Scientist: What is the target, and which part of it are we looking at?

Colleague: It is a bacterial DUF2769 domain-containing protein. The site combines helical stretches and loops, with both charged and nonpolar side chains.

Scientist: The target sequence is: MNQTTDVKVPFTRPNAKKCICWKCPVQADSECIEKNAEKMGEVMTTNFFEPDIIPGLYCSSGVAFCKDIDTSRPCICPECPVFIEYGLEKCHPTHHYCKNGRAICPF

Our binder is a nanobody that starts as: QVQLVESGGGLVQAGGSLRLSCAVSGRTSDTKVTGWFRQAPGKEREFVATIHRLFGITLYADSVKGRFTISRDTAKNMVFLQMNSLKIEDTALYYCAVRVEFRRISSERPEAYDYWGQGTQVTVSS

The two are predicted to dock like this:
């Protein structure tokens, strides 16, 4: 098994519950995010826990599937419990995972 | 149809506090964003704060961040603006507004909003 240079945030329900991306100003005016958010309660309780439905945890899943987000707005990821728990300040990117992709961490 | 009635304006000394209320009635289930804007004489209407139906996301103008707090009581269809540490430059007519449809226009812009109240005056004296 090859040693990796990145720390991976597991895409799990506990991490999704800690995530604060859904409160992020970047997503505030997105119709795409709103439509998916209407299904959030159902998704959190079913087998359909998928990156293309969950409006968050982009540090794990990568670039947001919704393209009508406003990435010029301030990112709140540095305040996120997931960011802190997984030490993402030592990784890249350190913000706007929804635009820049998932966290890739050197060991 | 959505109707908005602001209240809570008044005269206050610099450093003081006021709480504005916006009563929202009519087809309230259609609301997507409720916002506060303000307009001083001779100036354009300025974004203050918004609260979004989506997860209760809030946005603030830089000039009020840390001093103003927007909140809502969904059971009563009320939106509030708590204004602390008021400054003379906060003097304005404060408007509540509702957006019922997303377009390619930011919620920080007045043009995004479909319904407006008549406004409530806030005057901050030295």
């Amino acid at each position: 098994m090859n040693q990796t240079t990145d720390v991976k945030v597991p895409f799990t329900r506990p991490n999704a519950k800690k995530c604060i991306c859904w409160k992020c100003p970047v997503q505030a005016d997105s119709e795409c995010i709103e439509k998916n958010a209407e299904k959030m309660g159902e998704v959190m309780t079913t087998n359909f826990f998928e990156p293309d439905i969950i409006p968050g945890l982009y540090c794990s899943s990568g670039v947001a599937f919704c393209k009508d987000i406003d990435t010029s707005r301030p990112c709140i990821c540095p305040e996120c419990p997931v960011f802190i728990e997984y030490g993402l300040e030592k990784c890249h990117p350190t913000h706007h995972y929804c635009k820049n992709g998932r966290a890739i961490c050197p060991f | 149809q959505v109707q908005l009635v602001e209240s809570g304006g008044g005269l206050v000394q610099a450093g003081g506090s006021l709480r504005l209320s916006c009563a929202v009635s009519g087809r309230t289930s259609d609301t997507k964003v409720t916002g506060w804007f303000r307009q001083a004489p001779g100036k354009e209407r300025e974004f203050v704060a918004t609260i979004h139906r989506l997860f209760g996301i809030t946005l603030y103008a830089d000039s009020v961040k840390g001093r103003f707090t927007i909140s809502r009581d969904t059971a009563k269809n009320m939106v509030f603006l708590q204004m602390n540490s008021l400054k003379i430059e906060d003097t304005a007519l404060y408007y509540c507004a509702v957006r019922v449809e997303f377009r390619r226009i930011s919620s920080e812009r007045p043009e995004a909003y479909d319904y407006w109240g008549q406004g409530t005056q806030v005057t901050v004296s030295s």

Colleague: Numbering runs sequentially along each chain, without an antibody scheme. However believable they seem, the structures and binding effects here are all computed, not measured.

Scientist: What does F102I do in the binder's CDR3 loop?

Colleague: Predicted affinity is lower. A flat aromatic ring gives way to a branched chain, but neither the start nor this variant has a reliable placement on the target, so contacts cannot explain it.

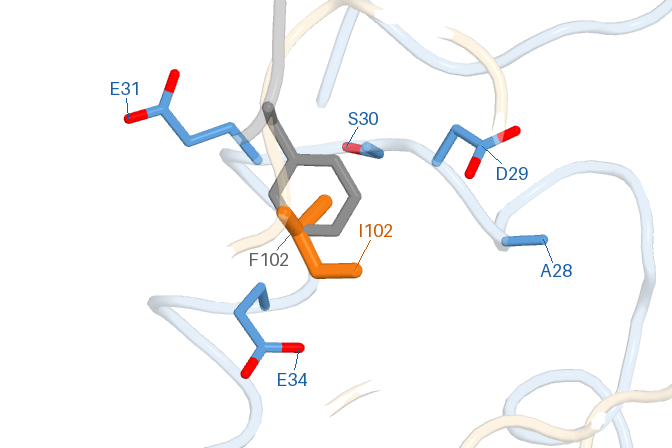
F102I, with the old side chain gray, the new one orange, and target residues including D29, E31 and E34 blue. Dashes in these pictures mark polar contacts in a single prediction; the discussion ignores those that don't recur across predictions.

Scientist: And F55Y in CDR2 with F102H?

Colleague: That pair also lowers predicted affinity. Both rings become more polar, but with the binding geometry still uncertain, I cannot say which matters.

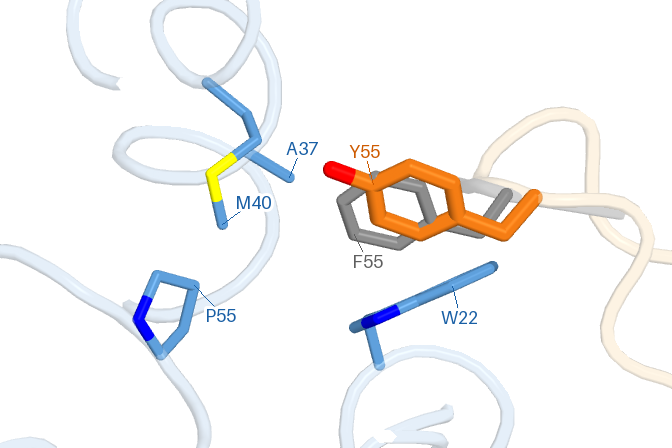
F55Y beside target W22, A37, M40 and P55.

Scientist: How about R99K and E108Y in CDR3?

Colleague: The variant has lower predicted affinity than the start. One change keeps a positive charge and the other removes a negative one, with no dependable contacts to interpret.

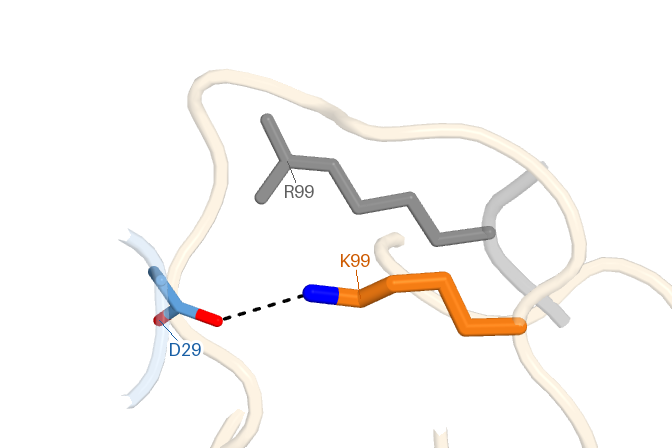
R99K near target D29.

Scientist: What about K32R in CDR1?

Colleague: Predicted affinity is higher, and this becomes the working design. The binder now has a defined placement, with R32 forming a salt bridge to target E34. The charge is unchanged, so arginine's longer reach and broader hydrogen-bonding group probably suit that carboxylate.

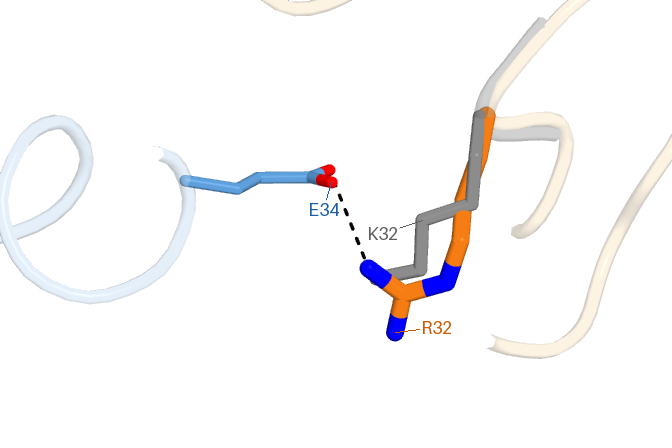
K32R beside target E34.

Scientist: With R32 in place, what does I57V do in CDR2?

Colleague: It gives much lower predicted affinity. I57 rests against target K23 and A28, whereas the valine variant cannot be placed with confidence. Valine is one carbon shorter, which suggests that reach matters here.

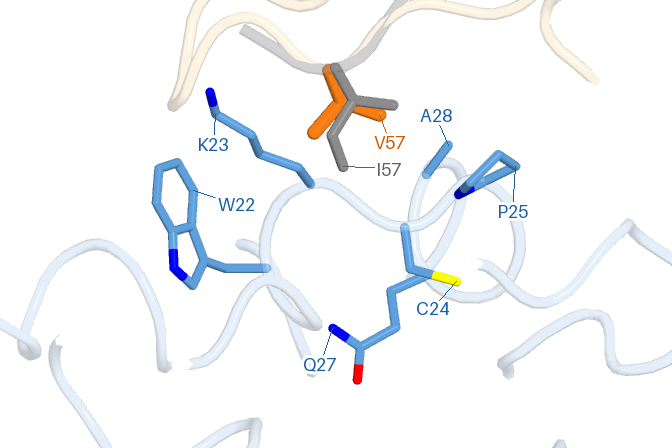
I57V with target W22, K23, Q27 and A28.

Scientist: And R53K in CDR2 together with F102L?

Colleague: Predicted affinity comes out lower. In the working design, R53 forms salt bridges with target E34 and E38, and F102 lies against target E31. The variant's placement is uncertain. Lysine may bridge less well, or leucine may not replace the ring's flat surface.

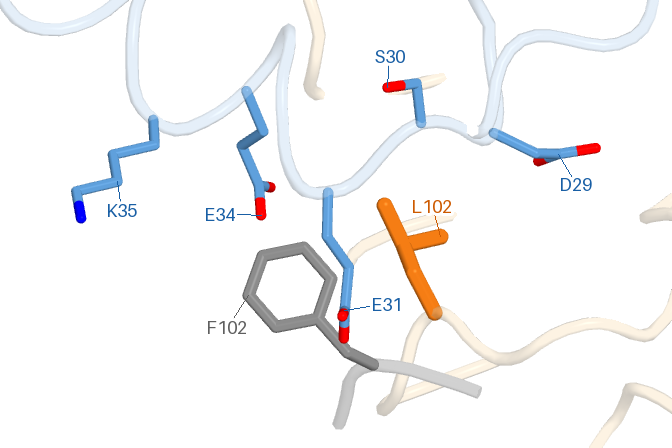
F102L near target E31, E34 and K35.

Scientist: What happens with S107Y in CDR3?

Colleague: Predicted affinity is far lower. S107 hydrogen-bonds to target D29, including through the backbone, and with tyrosine no clear binding arrangement remains. Tyrosine has a hydroxyl too, but its bulky ring probably holds it too far out.

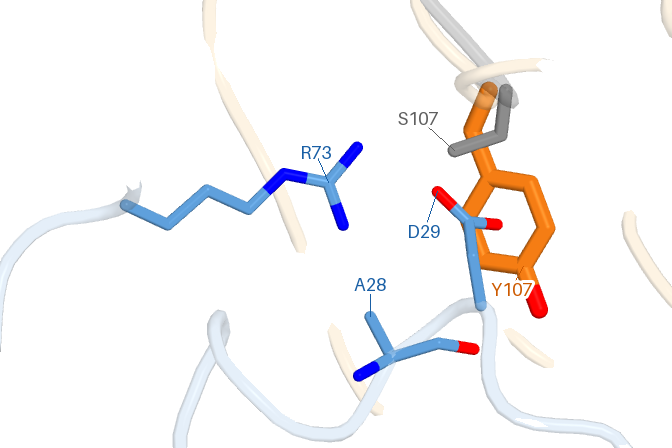
S107Y laid onto the earlier design's pose, with target A28, D29 and R73.

Scientist: How does L54M in CDR2 fare?

Colleague: Predicted affinity is about unchanged, so leucine stays. Leucine touches target A28, I33 and E34. Flexible methionine keeps those and adds target A37, while binder F55 gains target M40. Extra contacts do not necessarily mean tighter predicted binding.

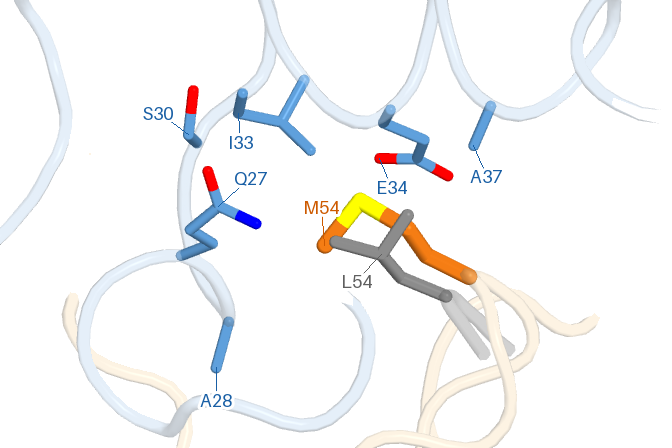
L54M among target A28, I33, E34 and A37.

Scientist: And E108D in CDR3?

Colleague: That lowers predicted affinity. E108 makes a salt bridge to target R73, and the variant has no trustworthy placement. Aspartate carries the same charge but may be too short for that pairing.

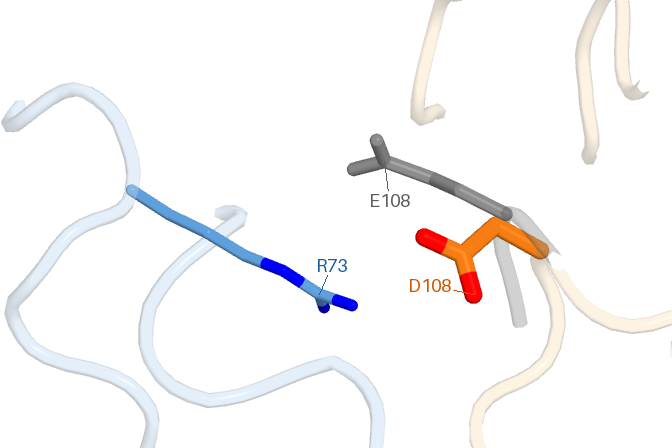
E108D near target R73.

Scientist: What about combining R32Q and L54I?

Colleague: The result is much lower predicted affinity, with no settled geometry. Glutamine removes the charge that pairs with target E34, and isoleucine moves the branch point where leucine meets target A28, I33 and E34. Either could be responsible.

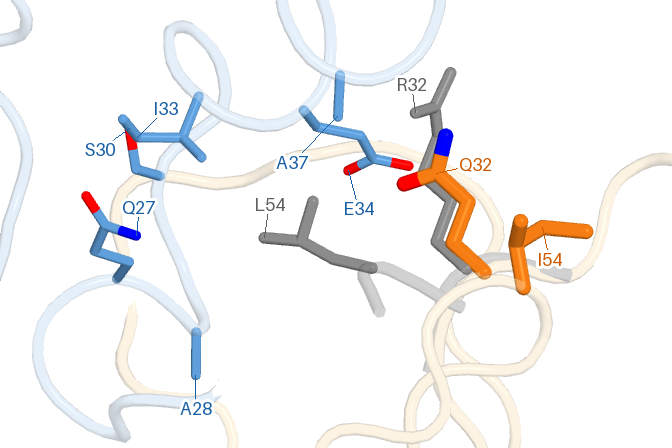
L54I and R32Q laid onto the earlier design's pose, with target A28, I33 and E34.

Scientist: And T31I in CDR1 with T58L in CDR2?

Colleague: Together they give higher predicted affinity, and both join the working design. Neither threonine has a steady target contact, nor does I31, and L58 only grazes target P25. Binder F55 gains contact with target M40, so the effect may be indirect, through loop shape. Neither change can be credited alone.

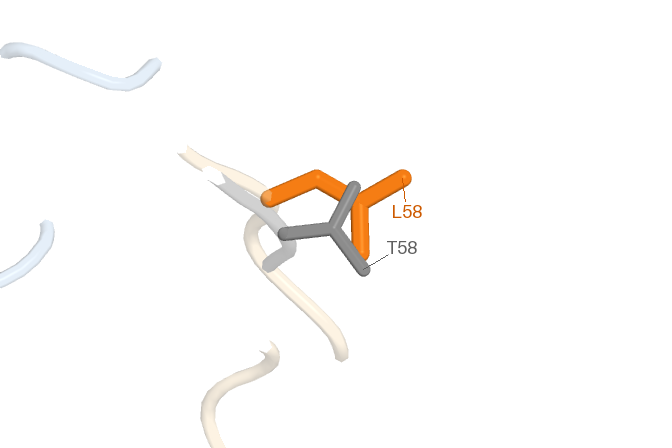
T58L, with no target residue close enough to be drawn.

Scientist: What does I57V do on this background?

Colleague: Predicted affinity is lower. Isoleucine contacts target W22, K23, Q27 and A28, while valine keeps only K23 and A28. The smaller side chain apparently covers too little of this patch.

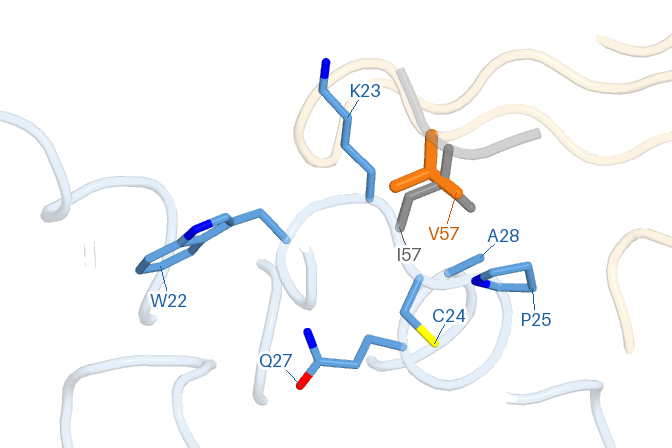
I57V beside target W22, K23, Q27 and A28.

Scientist: How about R32S with L58F?

Colleague: Predicted affinity ends up far lower, and the placement becomes unreliable. Serine cannot make the salt bridge to target E34, and phenylalanine adds bulk where leucine just brushes target P25. The lost bridge is a plausible cause, though it is not isolated.

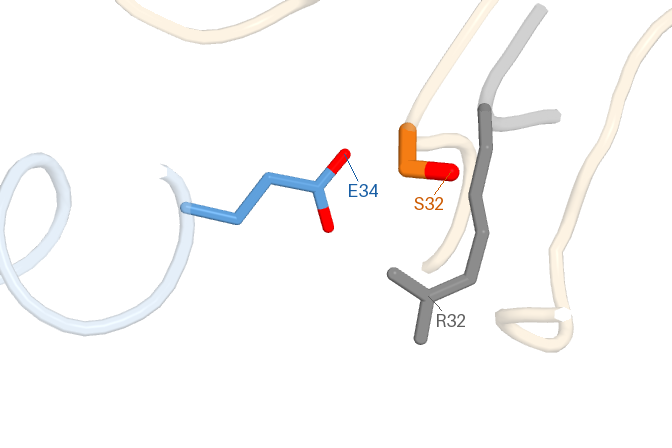
R32S near target E34.

Scientist: And F55V with I57V?

Colleague: This variant has much lower predicted affinity. F55 lies against target W22, A37 and M40, and I57 covers the adjoining patch. With both shortened, no convincing arrangement emerges. The drop exceeds that for I57V alone on this background, suggesting the ring contributes too.

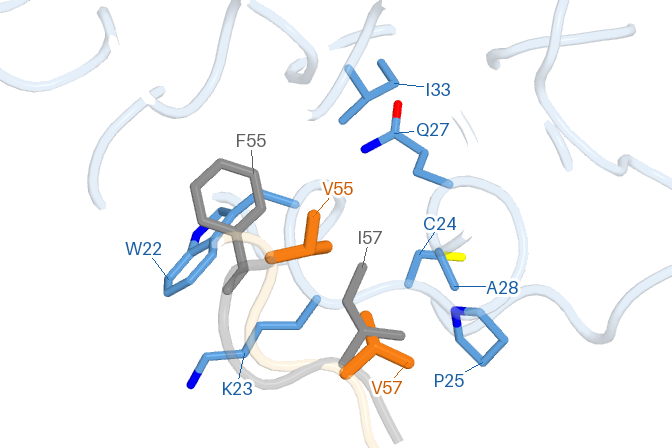
I57V and F55V with target W22, K23, A28 and I33.

Scientist: What about R53A with S106N in CDR3?

Colleague: Predicted affinity goes lower. R53's salt bridge to target E34 disappears, and alanine makes no lasting contact. Binder position 106 trades a hydrogen bond to target R73 for one to target D70. The new bond may not repay those losses.

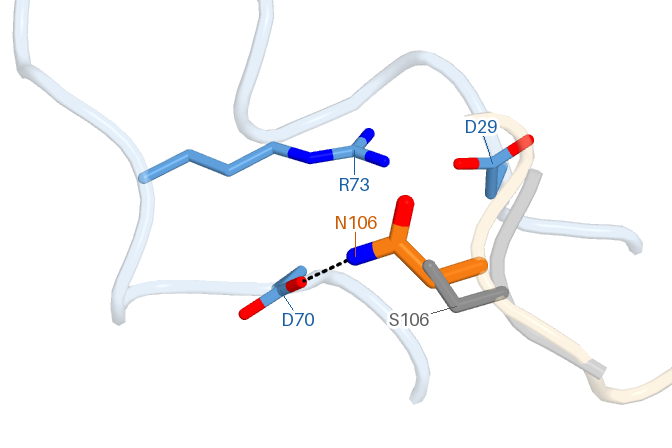
S106N near target D29, D70 and R73.

Scientist: What does L54A do?

Colleague: It gives higher predicted affinity and enters the working design. Leucine here touches target I33 and E34, and alanine keeps only E34. However, binder F55 now reaches target I33, and binder R53 gains a salt bridge to target E38. The small side chain probably gives its neighbours room to settle.

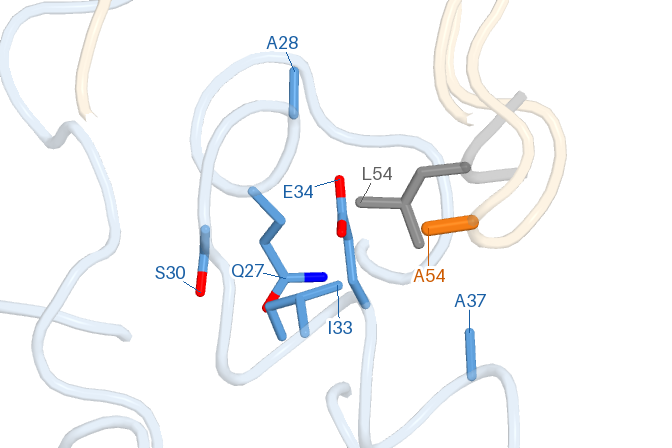
L54A among target A28, I33, E34 and A37.

Scientist: And I57V alongside A54?

Colleague: Again predicted affinity is lower. Valine retains target K23 and A28 but loses Q27, and binder L59 loses its contact with target R73. The shortening seems to disturb nearby packing as well.

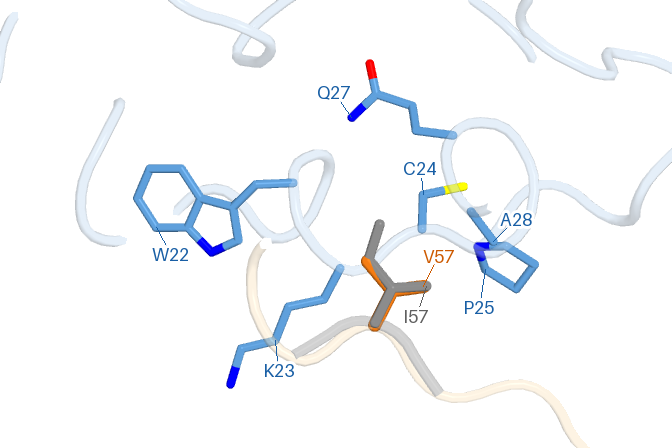
I57V near target K23, Q27 and A28.

Scientist: What about H52Y in CDR2 with F102R?

Colleague: That pair makes predicted affinity far lower. H52 sits against target A28 and hydrogen-bonds to its backbone, while F102 leans on target E31. The variant cannot be reliably positioned. Tyrosine may crowd the histidine's spot, or arginine may be a poor substitute for the ring despite the acidic surroundings.

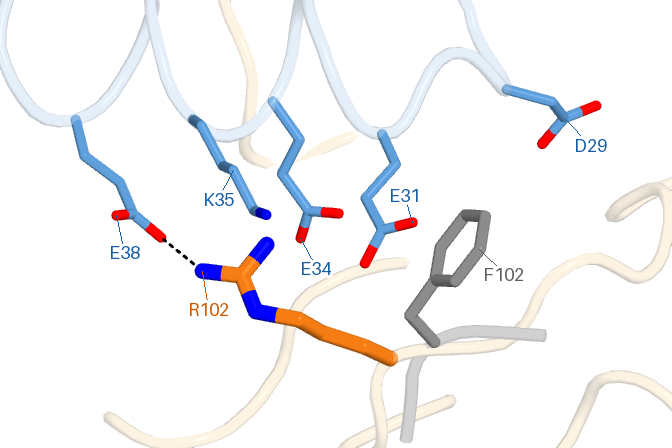
F102R with target D29, E31, E34, K35 and E38.

Scientist: Which design is best overall?

Colleague: The one carrying T31I, K32R, L54A and T58L. Its predicted affinity is much higher than the start's, with moderate confidence in the modelled interface.

Its sequence is: QVQLVESGGGLVQAGGSLRLSCAVSGRTSDIRVTGWFRQAPGKEREFVATIHRAFGILLYADSVKGRFTISRDTAKNMVFLQMNSLKIEDTALYYCAVRVEFRRISSERPEAYDYWGQGTQVTVSS

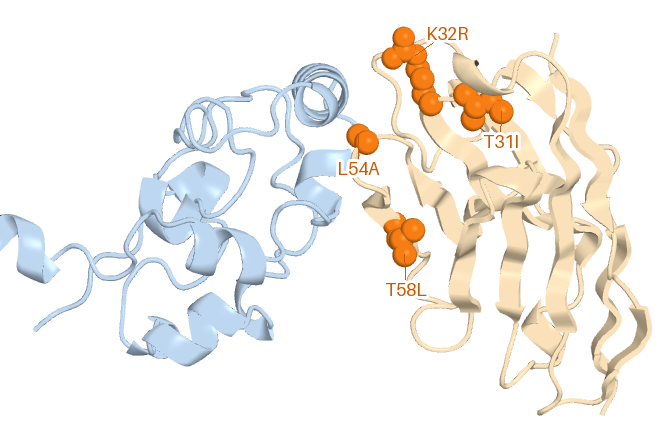
The final complex, with the target pale blue, the binder pale orange, and side chains that differ from the start as orange spheres.

Scientist: So what does this target want from a binder?

Colleague: The predictions favor long, complementary charged side chains: binder R32, R53 and R99 facing target E34, E38 and D29, respectively, and binder E108 facing target R73. Compact hydrogen-bonding residues accompany them, with binder H52 at the target's A28 backbone, S106 at target R73 and S107 at target D29.

For packing, they favor binder F55 against target W22, I33, A37, M40 and P55, with a small alanine next to it at 54. Binder I57 covers target K23, Q27 and A28, L59 meets target P25, A28 and R73, and F102 rests on target E31. The binder's nonpolar I31 and L58 are favored as a pair, despite little direct contact.

The predictions argue against shortening binder I57 or E108, or putting a bulky ring at 107. Replacing the arginines, H52 or F55 also looks unfavorable, though that evidence comes from paired changes, and every variant that replaces F102 has lower predicted affinity.